# Reshaping a minibinder against a DUF4262 protein

The starting design is a 68-residue minibinder that rests its first and third helices against a bacterial DUF4262 domain-containing protein.

Target sequence: MGHRANFVIIEDGEASAYVDGWAALGCTFAFAEGPRDAATGARGCEPTDELLPWAFAEAGYLIDHDQRVAIVFGVPDYDPQASDDGGWHAETWAAIEAGPEAFLRQIAPAWSGWTLWWDDRGTDAFADHLAERGITSIAAAPPTDRRSFERVRLDA

Starting design: GLTLDEHREIVRYFSRYRRALGHDDAARRFEAAAAEKVVDGRVLVTANELFRIHMKFHHEAKERERAQ

This is the structural model for those sequences.
């Protein structure tokens, strides 16, 4: 259960949410592939009508195709010293380790024309975006009152 | 590490992801490689090691896509 991920895809004013017990293993790497591939991957997970409370989602992303806005959170449990994978994702991992701004900068070419957010408020950030869009079809838990969240914006 | 049920769930997730992107051959090769990590009913790899196997075939599939 420590790899649970939550996703939201918004298109044509409609939101769809998804959950998977293992998707956090590769969530930020899936997000790095760009809006079409990341959305396709999320749609393959289990549909849901509610967001996980932030404490129960290790990672996730929201993709709003209407506004070209996306929100991602979650650092995968990745050991770079065990690398025999051809090394192609090592640069993405190095950017993740360097911090959210470096990560968003590394993946920006795949997201040309989008506003990207890294937001450690996790699913609370998704709930805020849905509320701003006036979308009520996805239920959310009351937001977490934590003061030390990292939030970074990048216009790709 | 992983139980047999957990191995099956992780393999299913990554295979679905791969197939959703239209990379069926990479999904089959990932499934075969992951199955080789189960010996005598015991899973020989961690979740992160399964993720790395998936990423190998992910990379190969993306390179083939670019070459087309």
């Amino acid at each position: 259960m420590g790899h649970r991920a939550n996703f939201v895809i918004i298109e044509d004013g409609e939101a769809s949410a998804y959950v998977d017990g293992w998707a956090a293993l590769g969530c930020t790497f899936a997000f790095a592939e760009g809006p079409r591939d990341a959305a396709t991957g999320a749609r393959g997970c289990e549909p849901t009508d509610e967001l996980l409370p932030w404490a129960f989602a290790e990672a996730g992303y929201l993709i709003d195709h209407d506004q070209r806005v996306a929100i991602v959170f979650g650092v995968p449990d990745y050991d770079p010293q065990a690398s025999d994978d051809g090394g192609w994702h090592a640069e993405t991992w190095a950017a993740i380790e360097a911090g959210p701004e470096a990560f968003l900068r590394q993946i920006a070419p795949a997201w040309s024309g989008w506003t990207l957010w890294w937001d450690d408020r996790g699913t609370d950030a998704f709930a805020d975006h849905l509320a701003e869009r006036g979308i009520t079809s996805i239920a959310a838990a009351p937001p977490t009152d934590r003061r030390s969240f990292e939030r970074v914006r990048l216009d790709a | 590490g992983l139980t047999l049920d957990e191995h099956r769930e992780i393999v299913r997730y990554f295979s679905r992801y791969r197939r959703a992107l239209g990379h069926d051959d990479a999904a089959r090769r990932f499934e075969a490689a992951a199955a080789e990590k189960v010996v005598d009913g015991r899973v020989l790899v961690t979740a992160n090691e399964l993720f790395r196997i998936h990423m190998k075939f992910h990379h190969e599939a993306k390179e083939r896509e670019r070459a087309q």

On binder helix 1, E6, E9, I10, Y13 and F14 gather around the target's W22 and L25, while R16, Y17 and L21 reach the region of its D20 and G41. On helix 3, F51 and M55 cover the target's F29, and K62 pairs with its acidic E33 and D37.

Nothing here is measured in a lab: every structure and every effect is computed.

## Along helices 1 and 3

The first step, A20R, is likely to benefit binding relative to the starting design. The alanine on helix 1 only grazes the target's T40. Arginine hydrogen-bonds to that residue's backbone and lies against the target's R43 and G44, so its reach probably helps. The change is kept.

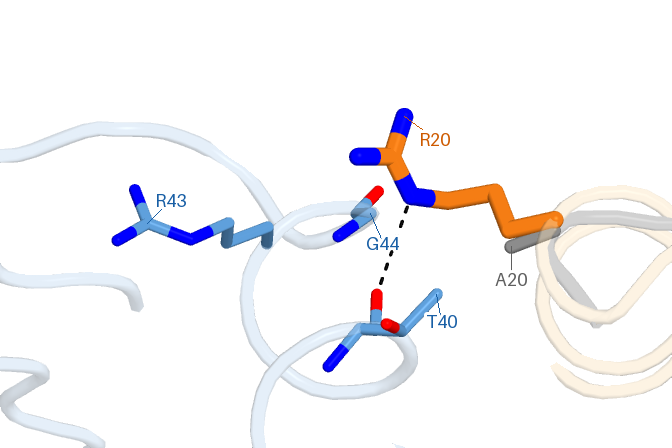
A20R beside the target's T40, R43 and G44, with the old side chain gray, the new one orange and target residues blue. These views use one predicted model apiece and draw its polar contacts as dashes; some don't hold up in repeat predictions, and the text doesn't count them.

Carrying F51M, the binder is predicted to bind worse than the best design so far. On helix 3, methionine still meets the target's L25 and F29 but loses G26, and binder E9 stops resting on the target's W22. In this setting the flat ring may fit better, and F51 stays.

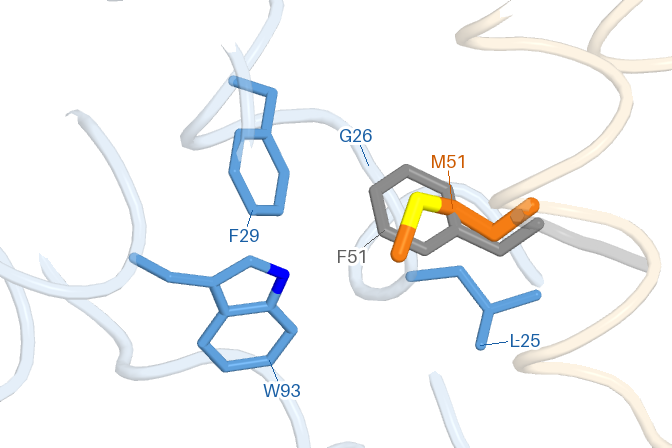
F51M with the target's L25, G26, F29 and W93.

Judged against the best design so far, the variant with Y17R, R20A and K37Q has a firmer predicted hold. On helix 1, R17 keeps the tyrosine's contacts with the target's A30 and G41 and adds a hydrogen bond to its Y61. Position 20 gives up its recent gains, and position 37, on helix 2, stays clear of the target. R17 is the plausible contributor, though it is not tested alone. All three changes carry forward.

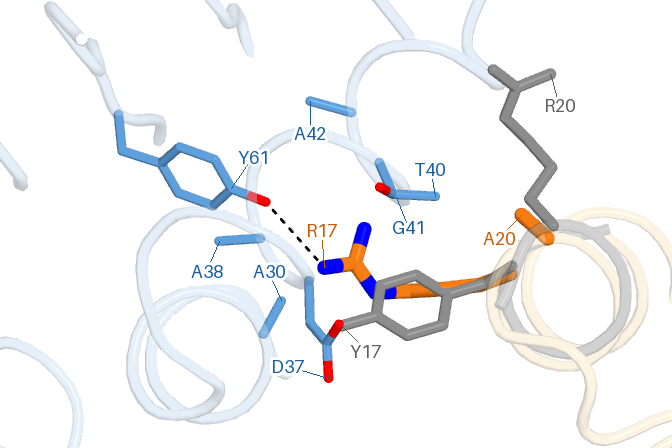
Y17R and R20A near the target's A30, T40, G41 and Y61.

Together, N48Q, R52L, E63A and R66K appear highly detrimental to predicted binding. All lie on helix 3. Q48 gains the target's W88, L52 trades a faint touch on its D79 for one on P80, and positions 63 and 66 make no lasting contact. Binder R17 loses the target's A30, but these small shifts hardly explain the drop. The set is discarded.

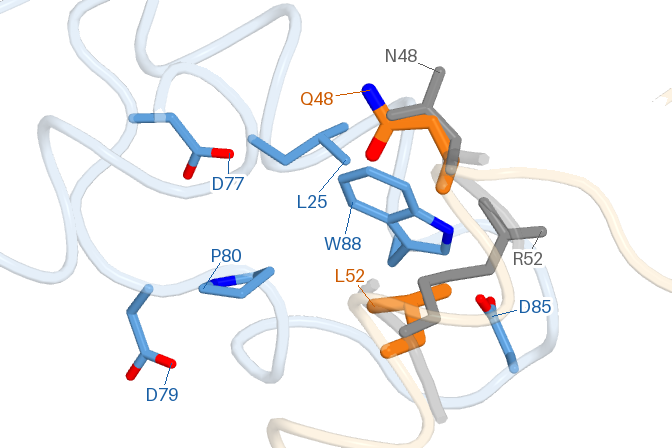
R52L and N48Q near the target's D77, D79, P80 and W88.

The binder with Y13F and H58F should bind far less avidly than the best design so far. F13, on helix 1, retains the target's D20, W22 and A23. F58, on helix 3, loses its W88 and sets a nonpolar ring against its charged E33, which may be unfavorable. Binder R17 also loses its partners. Neither change is kept.

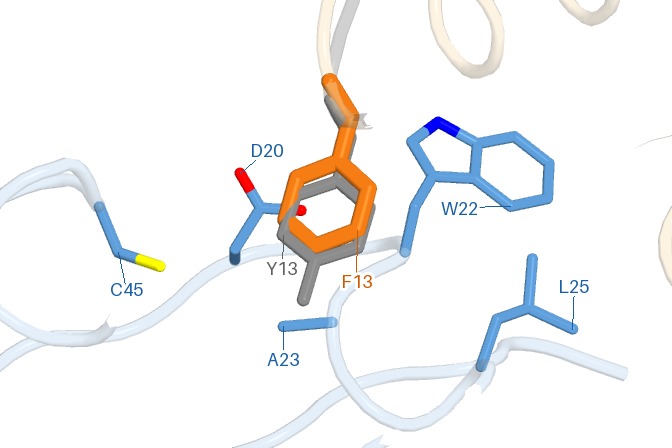
Y13F with the target's D20, W22, A23, L25 and C45.

## Around the target's D20 and G41

With E9D, R17M and L21Q, all on helix 1, the modelled interaction loses much of its strength. The variant has no reliable placement, so only the old contacts offer clues. Aspartate may be too short to reach the target's W22, methionine cannot replace arginine's hydrogen bond to its Y61, and glutamine is more polar than the leucine lying on its D37 and T40. All are rejected.

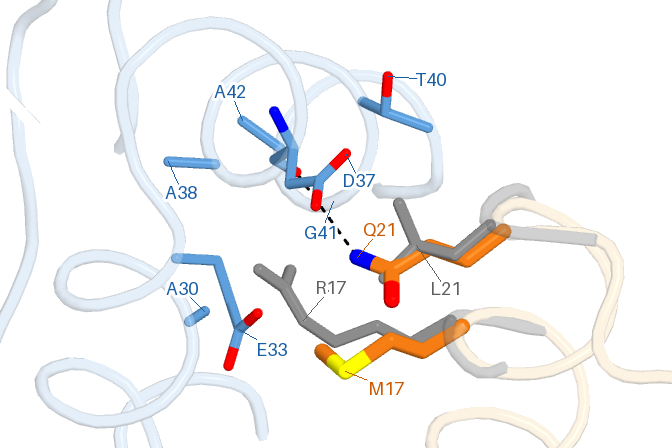
R17M and L21Q near the target's A30, D37, T40 and G41.

The pair R16S and H59Y is likely to benefit binding relative to the best design so far. On helix 1, serine gives up a salt bridge to the target's D20 and a hydrogen bond to its G44 backbone, but binder R12 takes over the bridge. On helix 3, Y59 leaves the target's W88 and brushes its F29 and P80. The handover may offset the loss, though the contacts do not clearly explain a gain. Both changes are adopted.

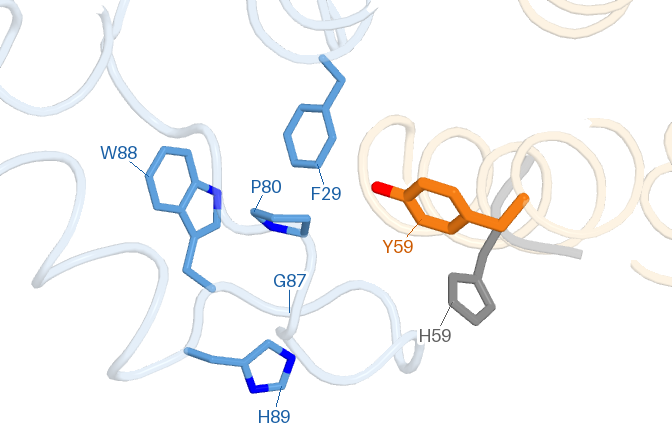
H59Y with the target's F29, P80 and W88.

Carrying R12T and R17F, the binder is predicted to bind far worse than the best design so far. T12 cannot pair with the target's D20. F17 still covers its A30 and G41, but lacks the hydrogen bond to Y61 and the salt bridge R17 now makes with E33. Removing two positive charges from helix 1 probably suits this acidic surface poorly, and both arginines stay.

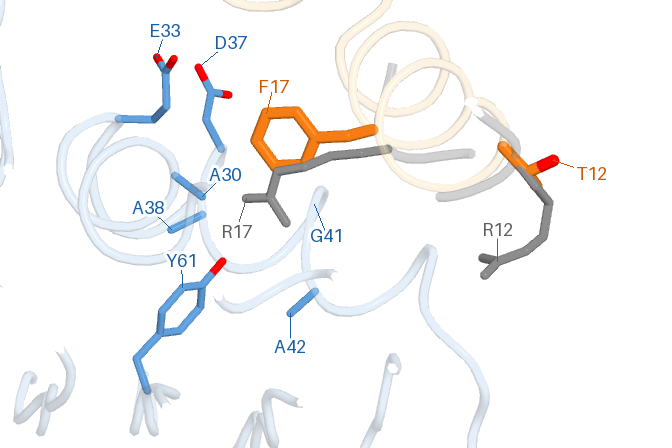
R17F and R12T near the target's A30, E33, G41 and Y61.

## The target's L25 and its flanks

Judged against the best design so far, the F14V variant's predicted hold is far looser. Phenylalanine on helix 1 leans on the target's L25, and with valine no convincing complex forms. A small, branched side chain probably leaves this hydrophobic contact unfilled and may also unsettle the helix. F14 remains.

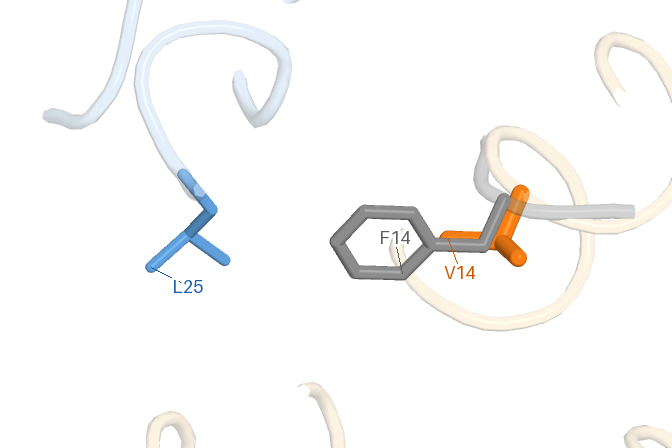
F14V by the target's L25, with the variant laid onto the earlier design's pose.

N48D appears detrimental to predicted binding. The asparagine on helix 3 lightly touches the target's L25, G86 and W88, whereas aspartate finds no stable partner. Binder K62 also loses its bridge to the target's E33. Extra negative charge may be unwelcome in this setting, and the change is dropped.

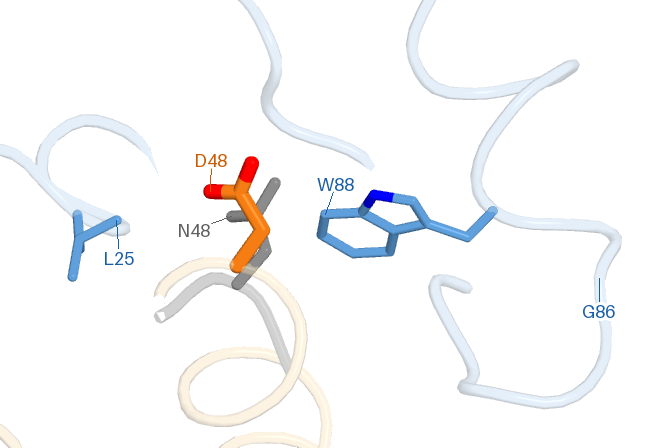
N48D with the target's L25, G86 and W88.

The binder with S16R, R29E and N48D should bind far less avidly than the best design so far. R16 regains the target's D20 and G44 as binder R12 loses D20, suggesting that the arginines compete. E29, on helix 2, makes no lasting contact, and D48 meets the target's W88. Binder K62 loses both its salt bridges, which may contribute. None is kept.

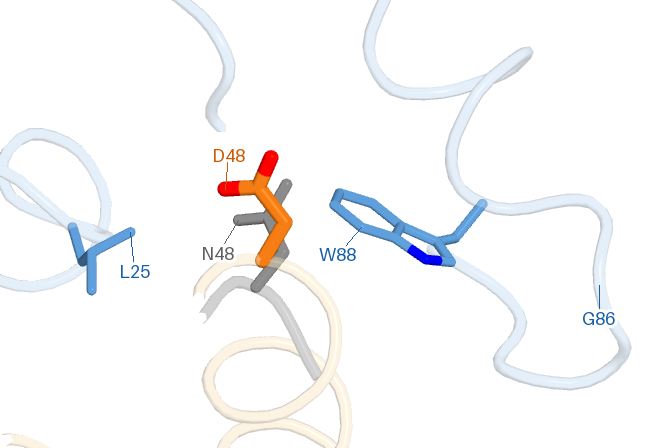
N48D beside the target's L25, G86 and W88.

With R12Y, Y13D, F14L and Y59M, the modelled interaction weakens sharply, and its geometry becomes uncertain. The helix 1 changes remove the charge that pairs with the target's D20, replace a ring beside D20 with a like-charged acid, and shrink the side chain on its L25. Y59, on helix 3, had only light contacts. The blame cannot be divided, and all are discarded.

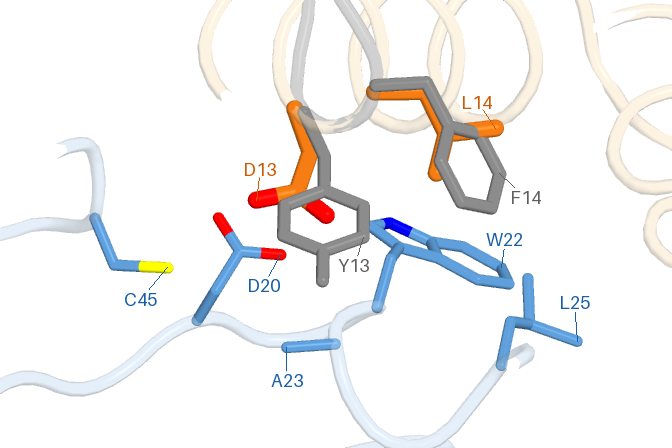
Y13D and F14L by the target's D20, W22 and L25, laid onto the earlier design's pose.

The set R17M, L21V and H58E is likely to be very detrimental relative to the best design so far. No dependable pose emerges. Methionine forfeits R17's polar links to the target's E33 and Y61, valine has less reach toward its D37 and T40, and glutamate at 58 would face its E33 and probably be repelled. The set is dropped.

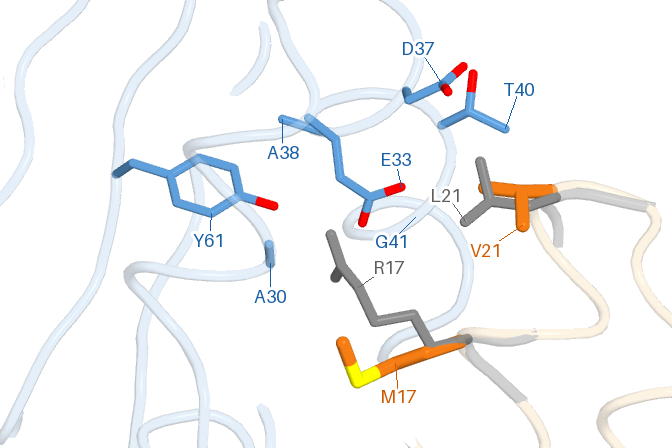
R17M and L21V by the target's E33, D37, T40 and Y61, laid onto the earlier design's pose.

## The target's W22 and E33

Carrying E6D, I10T and F14V, the binder is predicted to bind far worse than the best design so far, and it cannot be placed with confidence. The changes shorten helix 1 side chains that cover the target's W22 and L25. F14V is already damaging alone, so this step says little about the other two. None is retained.

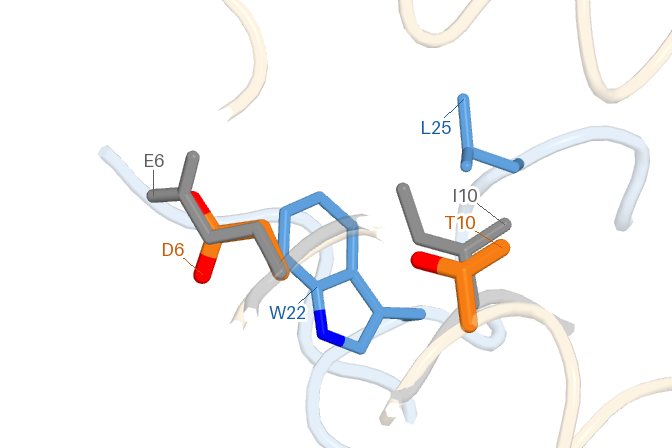
I10T and E6D by the target's W22 and L25, laid onto the earlier design's pose.

Judged against the best design so far, the I10W variant's predicted hold is much looser. Isoleucine nestles against the target's W22, while the tryptophan variant has no trustworthy pose. The bulky ring probably crowds a snug site, so I10 stays.

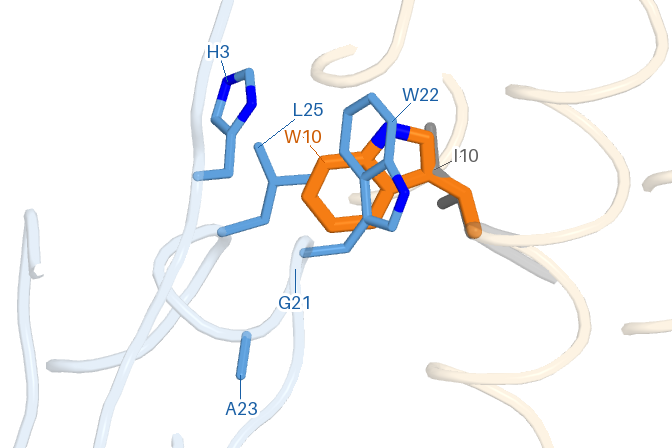
I10W by the target's W22, A23 and L25, laid onto the earlier design's pose.

R18I appears highly detrimental to predicted binding. R18, on helix 1, forms a salt bridge with the target's E33 in the best design so far, and with isoleucine the pose is unresolved. The lost bridge need not be the cause, since a branched, nonpolar side chain may itself fit poorly here. The change is rejected.

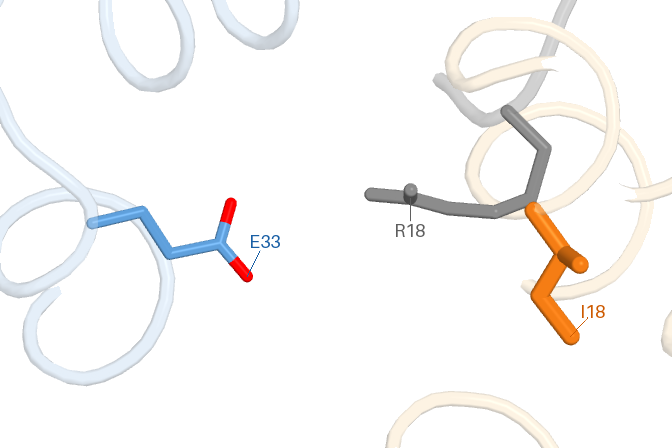
R18I with the target's E33.

With I10L and F14I, the modelled interaction is far weaker than that of the best design so far, and no settled pose appears. Both side chains remain hydrophobic, so the target's W22 and L25 seem to need particular shapes as well. The pair is discarded without showing which change matters more.

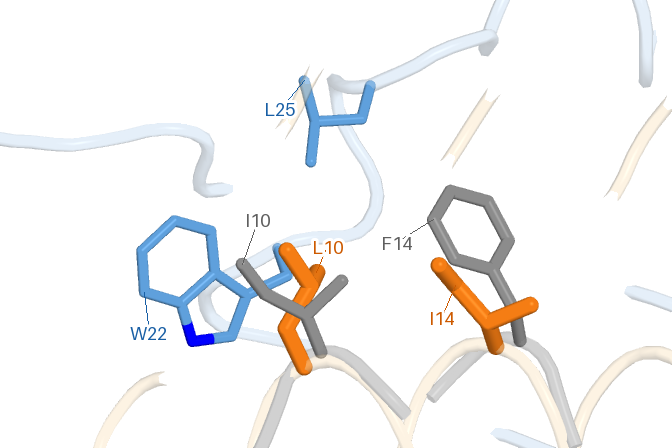
I10L and F14I by the target's W22 and L25, laid onto the earlier design's pose.

The binder with R18Q, N48D, F51M and K56H should bind more avidly than the best design so far. Q18 gives up the bridge to the target's E33, so that bridge is dispensable here. On helix 3, D48 skims the target's G87, M51 keeps its G26 and F29, and H56 makes no lasting contact. Binder R52 and H58 gain hydrogen bonds to the target's D79 backbone and E33, respectively, which may help. N48D and F51M were each unfavorable alone, so context evidently matters. All four are kept, with no single one credited.

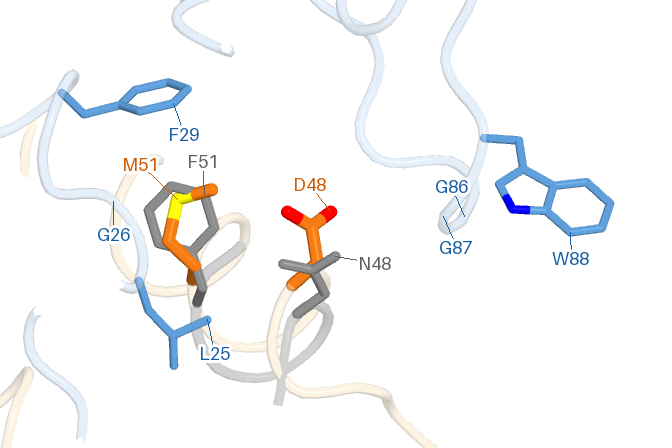
F51M and N48D near the target's L25, G26, F29 and G87.

## The whole interface

This last variant is the best overall, with a confidently modelled interface and far better predicted binding than the start. It carries R16S, Y17R, R18Q, K37Q, N48D, F51M, K56H and H59Y.

Final design: GLTLDEHREIVRYFSSRQRALGHDDAARRFEAAAAEQVVDGRVLVTADELMRIHMHFHYEAKERERAQ

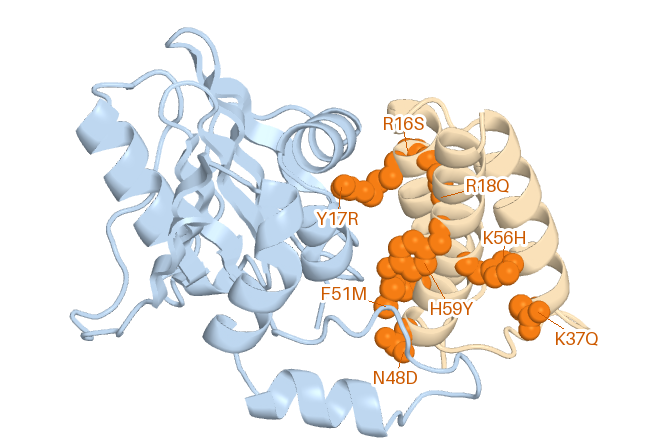
The final complex, with the target pale blue, the binder pale orange and side chains that differ from the start as orange spheres.

The predictions favor a closely fitted cover for the target's W22 and L25: isoleucine at binder position 10, phenylalanine at 14 and tyrosine at 13, with E6 and E9 alongside. Binder L21 lies on the target's D37 and T40, while M51 and M55 provide nonpolar contact with its F29.

Around these contacts, they favor basic or hydrogen-bonding binder residues: R12 for the target's D20, R17 for its Y61, R52 for its D79 backbone and T92, H58 for its E33, and K62 for its E33 and D37. Much of this evidence comes from combined changes, so individual roles remain inferences.

The predictions disfavor shrinking binder F14, enlarging I10 or placing isoleucine at 18, and they go against every combination that makes position 17 nonpolar or sets an acid opposite the target's D20 or E33. Positions 48 and 51 depend on the rest of the binder and are best judged in combination.